A protein surface that mixes charges with hydrophobic patches poses a chemical problem: a binder must cover the greasy parts while compensating every charged group it strips of water. The target here, a DNA-binding MarR family transcriptional regulator from Desulfovibrionaceae, presented such a surface to an antibody Fv. All structures and outcomes were computed rather than measured.

Target sequence: MPAQYQIDRFRHFNRFYTNYLGLLGNSLYGSEVNLSEARVLFELDGRPGSPARDLAARLGLDKGYLSRMLKRFARHGWLEETPSPDDARVKELRLSHAGTLFMAGLHRAAAGQAEEALAHLAPRDRTRLLDAMATIESVLAR

Starting Fv, numbered sequentially along each chain: VH: QVQLVQSGAEVKKPGASVKVSCKAFGYIFTDADIHWVRQAPGQGLEWVGWIDPEDGKTRYAQKFQGRVTMTRDTSISTAYMELSRLRSDDTAVYYCARQLGFGPSGLTSWGQGTMVTVSS VL: DIQMTQSPSSVSASVGDRVTIACQASQYVKYKLNWYQQRPGKAPQLLIYAAGILQSGVPSRFSGSGSGTDFTLTINSLQPEDFATYYCQQYDYYPTTFGGGTKLEIK

Predicted structure:
Amino acid sequence: MPAQYQIDRFRHFNRFYTNYLGLLGNSLYGSEVNLSEARVLFELDGRPGSPARDLAARLGLDKGYLSRMLKRFARHGWLEETPSPDDARVKELRLSHAGTLFMAGLHRAAAGQAEEALAHLAPRDRTRLLDAMATIESVLAR
Amino acid sequence: QVQLVQSGAEVKKPGASVKVSCKAFGYIFTDADIHWVRQAPGQGLEWVGWIDPEDGKTRYAQKFQGRVTMTRDTSISTAYMELSRLRSDDTAVYYCARQLGFGPSGLTSWGQGTMVTVSS
Amino acid sequence: DIQMTQSPSSVSASVGDRVTIACQASQYVKYKLNWYQQRPGKAPQLLIYAAGILQSGVPSRFSGSGSGTDFTLTINSLQPEDFATYYCQQYDYYPTTFGGGTKLEIK
């Protein structure tokens, strides 16, 4: 059984890091999307042609919430829909040209935030930070 | 350190099957798709398909549909690719590679490759 | 299937040179293009994604540009470790397809 101080330290890190990354706001990386919306866009980018039910299942999203996001994305002109060859009632979703341009911007903003965060650290502190991140990933991936 | 470790080289006769394994280390195995890509000797890269380790969903290139089966065992963080009815033109190095669901859109981590040789 | 045509198939260059490698898709693929570097006997490594975004740890002498059907990879001031084969990959449509490769050799 983990000790209370270990639980408290773990929760403290989570609060610190989510605030540091700006993940609690309505704007990820200063963009016009939040984290949930970004995850849907990343999924459409990586698996073009996914139907909405697959997105909802993969990301663990409420179908109504996802439906509202997809309508918002469509109003931005970010989505293409095509009937599935297997069942014409099923729509396959992928990013439009404008959607892929937005995603390229989101990718650049994410990379830029990382660069800015690291640029203010001395080389030794960058190494320490990256080693700590690698340790966290290694331990939690078990 | 993210690492994908593949099973060793295989020599098979035409008509046989081969099953290649890919064990993942250093990340949550179910958080990323595993792709399989092959490279015939002296040739370029050819996509075979992917598996989602979370639910076992797969997508195969049409060329391999009916001959390839991708599976995984989440308890040991291992993906598998089985190719049946082998032909000499299936001789290639078979790579597994990770695609993040939230991150860079390419194949970010690759296994060392598994040489599969099909000869009579 | 979308055919990816790379040119040239090989190029000889010296350390310090600038090299440009072209990749053309047979159909419109928007910005959904990756570049990989493969050193002899090694697995490919992701170099650039989304046409122009450098993967973590990739030196700034690498850059990618283009959209739609025509893409380029540029290497400024070649280093000895850059002599390898380079592949483009479209990922807008399944099957995702790779170019035939461009082998960069030392002159």

In the starting model, heavy-chain D33, W50 and D52 gathered around target R47, and heavy-chain F102 lay against a target helix. The light chain mostly covered the target from R94 to R108.

With light-chain K32->N, the binder's hold was predicted to loosen greatly. The lysine had made a salt bridge with target D45, hydrogen-bonded to its backbone and leaned on target T100. Asparagine is shorter and neutral, so lost reach or charge may have mattered, but the variant could not be placed reliably. The start remained the best design so far.

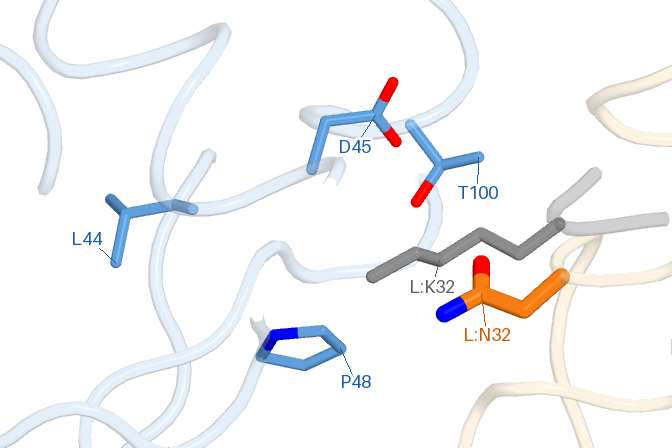
Light-chain K32->N, with the old side chain gray, the new one orange, and target L44, D45, P48 and T100 blue. Here and below, any dashes link polar atoms that lie close in one sampled model; the text goes by what most predictions agree on, which may be fewer bonds.

According to the structural model, heavy-chain S105->N sharply decreased binding. This CDR-H3 serine had only grazed target D45 and H107, and no dependable complex emerged with asparagine. A larger polar group may have been hard to accommodate there. Serine stayed.

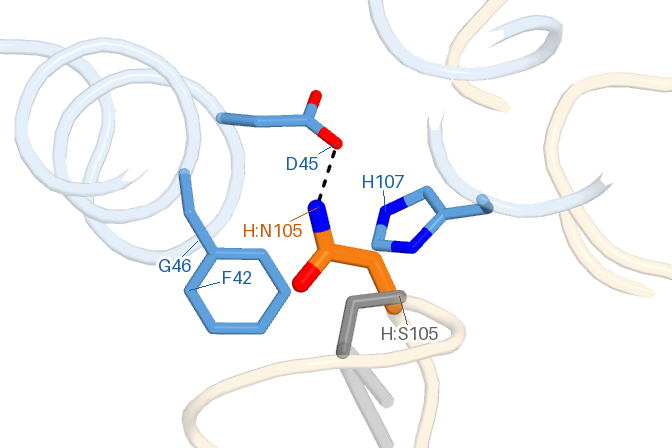
Heavy-chain S105->N beside target F42, D45, G46 and H107.

Light-chain I53->Q likely made a far looser binder and was dropped. From CDR-L2, the isoleucine had rested on target A104, H107 and R108. Glutamine gave no trustworthy arrangement, perhaps because its amide suited the nonpolar parts of that helical face less well than a branched hydrocarbon did.

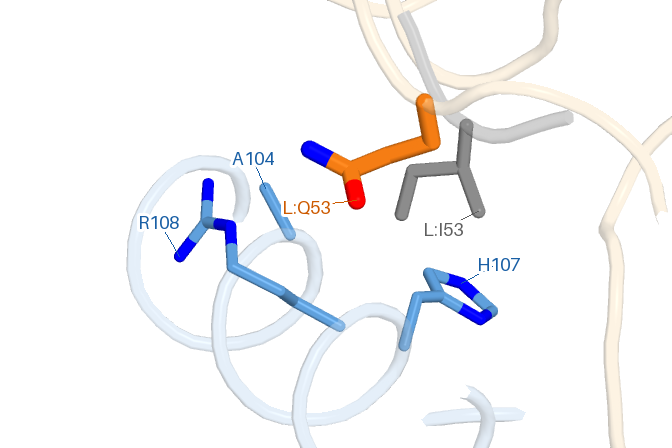
Light-chain I53->Q facing target A104, H107 and R108.

The design with heavy-chain G103->L was a much weaker predicted hit than the start. The glycine had made only glancing contact with target F42 and H107. Leucine may have crowded the site or altered the CDR-H3 backbone, although its position was too uncertain to tell. Glycine was retained.

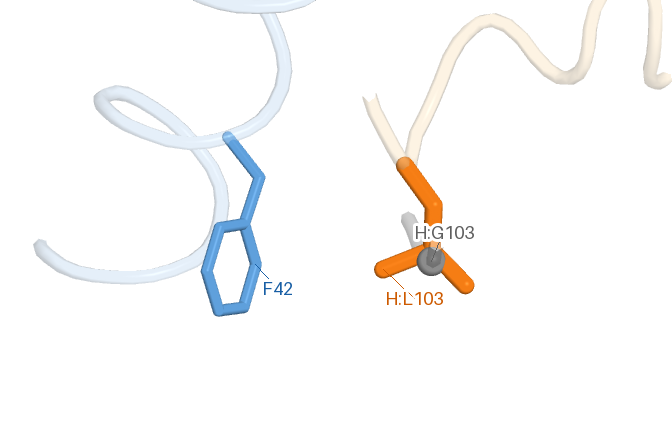
Heavy-chain G103->L near target F42.

Once light-chain K30->Q was present, the modelled grip slackened severely. The lysine had paired with target E80 and lain along target L95, S96, H97 and T100, despite the like charge of target R94 nearby. Glutamine would remove both repulsion and salt bridge; the lack of a credible complex suggested that the favorable contacts counted for more. Lysine was kept.

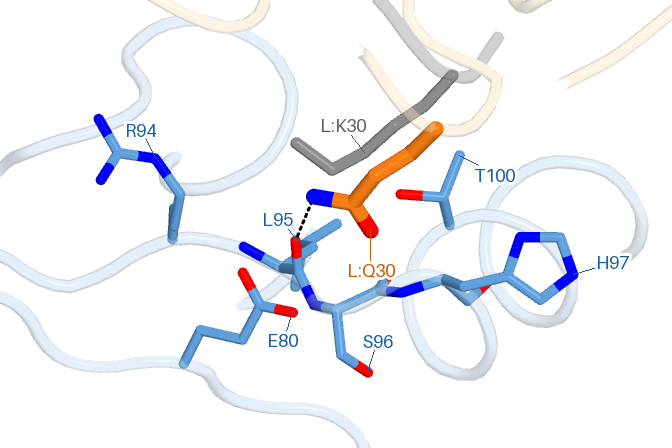
Light-chain K30->Q among target E80, R94, H97 and T100.

In the model, light-chain Y94->A greatly reduced binding and was set aside. The CDR-L3 tyrosine had sat against target P48, and aromatic faces generally pair well with proline rings. Trimming it to a methyl group probably removed that support, though the resulting geometry was unresolved.

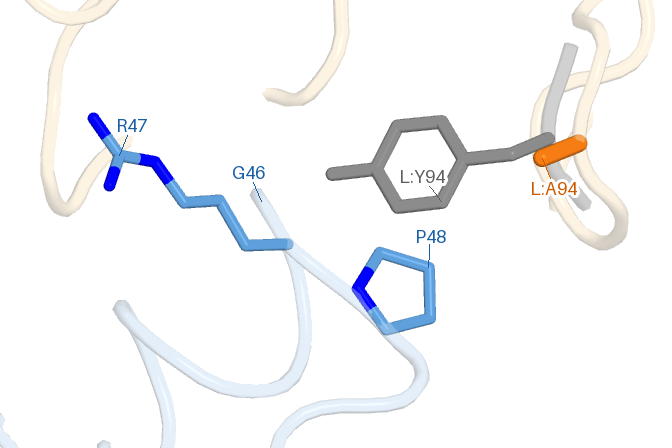
Light-chain Y94->A beside target G46, R47 and P48.

Light-chain Y91->R was expected to make a much looser binder. The tyrosine had just brushed target D45 and P48, contacts too slight to explain the loss. Arginine might in principle have paired with target D45, but no convincing complex formed. The start was still the best design so far.

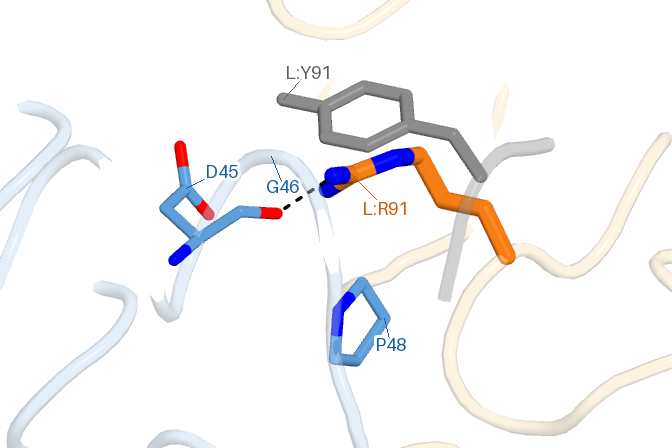
Light-chain Y91->R near target D45, G46 and P48.

The binder with heavy-chain S105->P was a stronger predicted hit and became the best design so far. Proline settled against target D45, which serine had hardly reached. Unlike asparagine, it offered a compact nonpolar ring that may also have steadied CDR-H3. Meanwhile, light-chain K32 lost its salt bridge, hydrogen bond and packing with target D45, so those interactions were evidently dispensable in this setting.

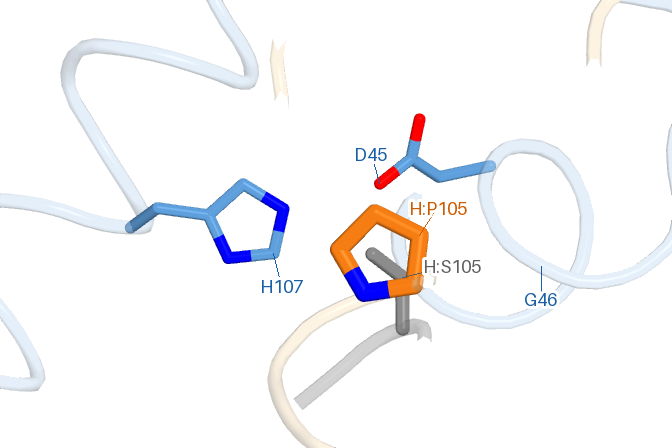
Heavy-chain S105->P beside target D45, G46 and H107.

With light-chain D92->S added to that design, the hold was predicted to loosen. The aspartate residue had made a backbone hydrogen bond with target R94, whereas serine only skimmed target P48 and R94. Light-chain K32 regained its salt bridge and hydrogen bond with target D45, while light-chain K30 bonded to the backbone of target L95 and escaped the charge of target R94. These gains apparently did not compensate, and aspartate stayed.

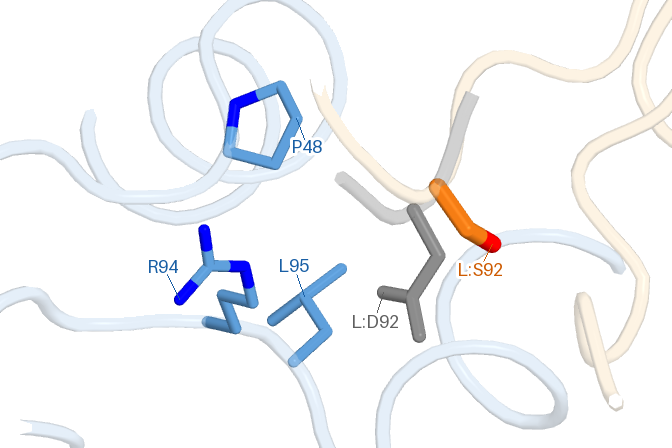
Light-chain D92->S with target P48, R94 and L95.

According to the model, heavy-chain P104->G decreased binding steeply and was discarded. The proline had scarcely met target H107, so direct contact explained little. Exchanging the most constrained residue for the most flexible may have disordered CDR-H3, consistent with the absence of a well-defined complex.

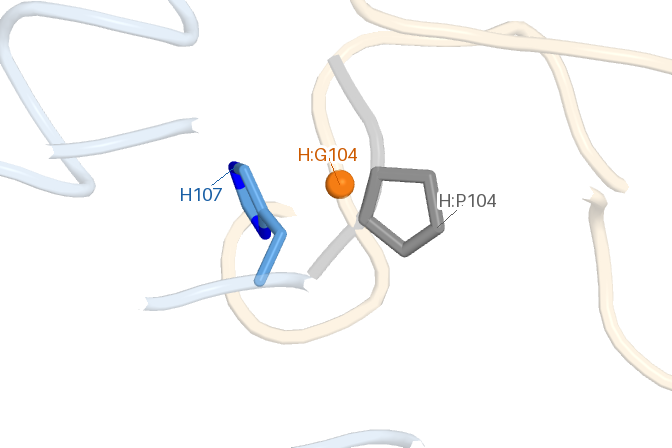
Heavy-chain P104->G near target H107.

Heavy-chain P105->Q likely made the binder far looser than the best design so far. It removed the ring that had rested on target D45 and left no reliable binding geometry. Both amides had now fared badly here, suggesting that the position preferred a compact side chain. Proline was carried forward.

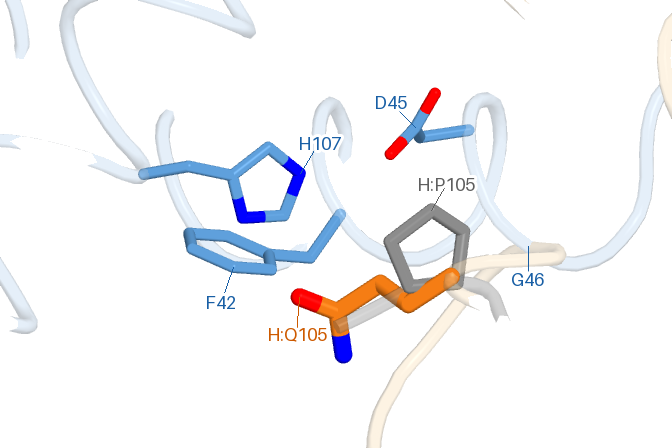
Heavy-chain P105->Q, laid onto the earlier design's pose, with target F42, D45, G46 and H107.

The design with light-chain D92->L was a weaker computed hit and was not kept. Like serine, leucine lost the backbone hydrogen bond to target R94 and only brushed that residue and target P48. Light-chain K30 and K32 gained the same contacts as with serine, but light-chain Y94 also came away from target P48. A hydrophobic group seemed a poor substitute for an acid beside an arginine.

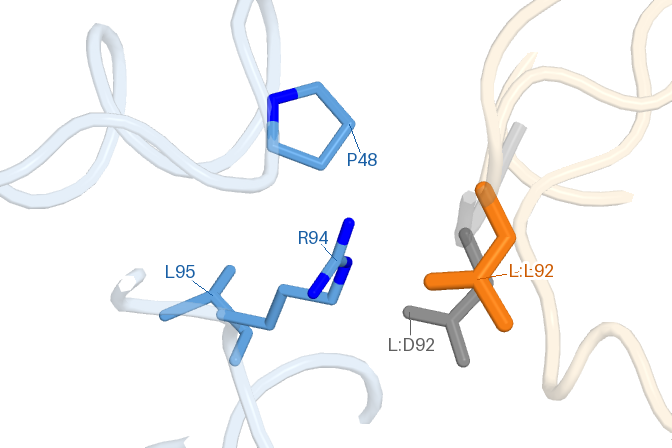
Light-chain D92->L with target P48, R94 and L95.

With heavy-chain D33->R, the predicted hold weakened drastically. In the best design so far, this CDR-H1 aspartate formed salt bridges with target R47 and R58. Reversing its charge presumably turned attraction into repulsion, and the Fv found no settled placement. The acid was retained.

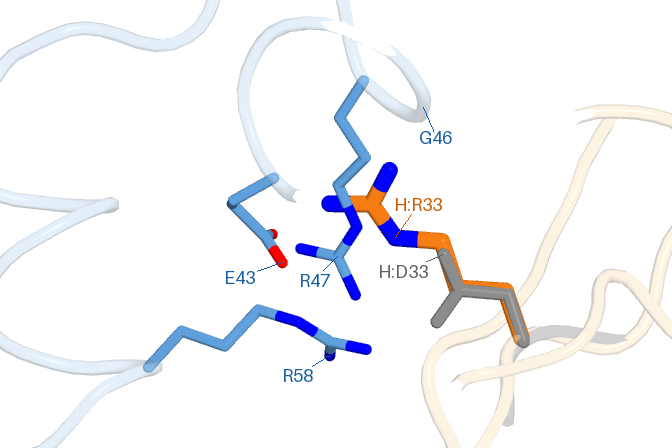
Heavy-chain D33->R, laid onto the earlier design's pose, with target E43, G46, R47 and R58.

The structural model indicated that light-chain Y31->L increased binding. The CDR-L1 tyrosine had by then been touching target H97, T100 and L101; leucine kept T100 and L101 but gave up H97. A smaller aliphatic group may have fitted this helical patch more comfortably, though the contacts alone did not explain the gain. The replacement joined heavy-chain P105 in the best design so far.

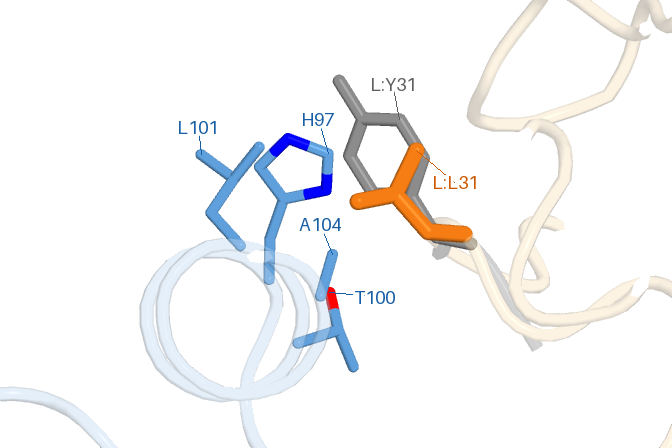
Light-chain Y31->L facing target H97, T100, L101 and A104.

Heavy-chain I28->A likely made the binder neither tighter nor looser. Isoleucine had contacted target E137 and A141, near the end of the target chain, while alanine reached only A141. The extra bulk apparently contributed little, but with no clear improvement, isoleucine stayed.

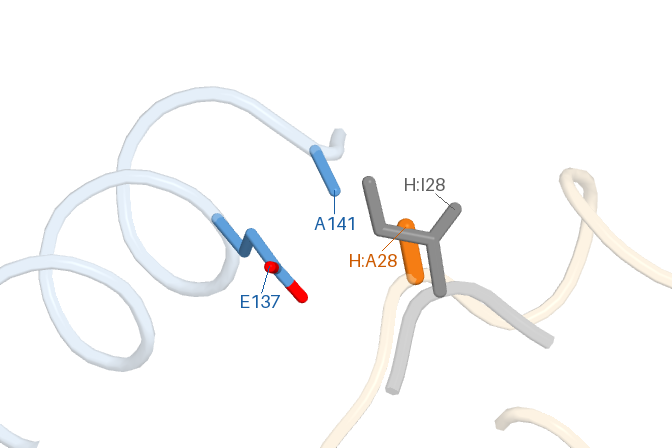
Heavy-chain I28->A beside target E137 and A141.

The binder with light-chain D92->W was a far weaker predicted hit and was rejected. In the best design so far, the aspartate had a salt bridge with target R94 as well as the backbone hydrogen bond. Tryptophan removed the charge and may have crowded the site, though the model could not position this variant with confidence.

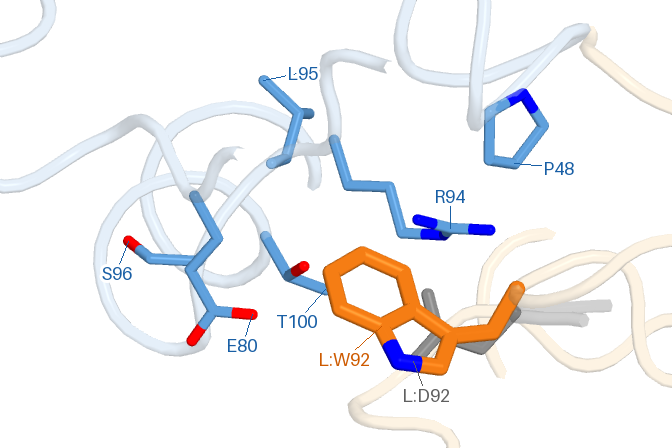
Light-chain D92->W among target P48, E80, R94 and L95.

The best design overall carried heavy-chain S105->P + light-chain Y31->L. It ranked far above the start in predicted binding, and its interface was modelled with moderate confidence.

Final Fv: VH: QVQLVQSGAEVKKPGASVKVSCKAFGYIFTDADIHWVRQAPGQGLEWVGWIDPEDGKTRYAQKFQGRVTMTRDTSISTAYMELSRLRSDDTAVYYCARQLGFGPPGLTSWGQGTMVTVSS VL: DIQMTQSPSSVSASVGDRVTIACQASQYVKLKLNWYQQRPGKAPQLLIYAAGILQSGVPSRFSGSGSGTDFTLTINSLQPEDFATYYCQQYDYYPTTFGGGTKLEIK

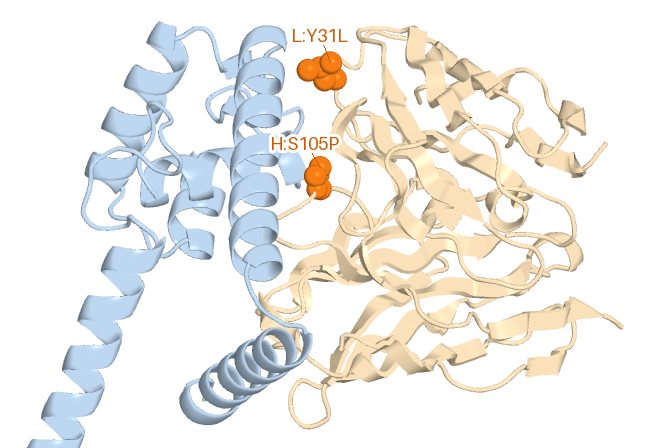
The whole final complex, with the target pale blue, the binder pale orange, and side chains that differ from the start as orange spheres.

Taken together, the predictions favored complementary charges: an acid at heavy-chain 33 for target R47 and R58, an aspartate at light-chain 92 for target R94, and a lysine at light-chain 30 for target E80. Lysine also outperformed asparagine at light-chain 32, although it finally rested only on target T100. Heavy-chain W50, D52, K57, Q99 and F102 and light-chain Y28, Y49 and Y93 furnished further modelled contacts, but were never varied.

For packing, the predictions favored aliphatic side chains at light-chain 31 and 53 along the target helix, an aromatic ring at light-chain 94 against target P48, and a compact glycine-proline-proline stretch at heavy-chain 103 to 105. Heavy-chain 28 tolerated a smaller residue. They argued against adding bulk or flexibility to that CDR-H3 stretch, placing an amide at light-chain 53 or an arginine at light-chain 91, and neutralizing or reversing the paired charges.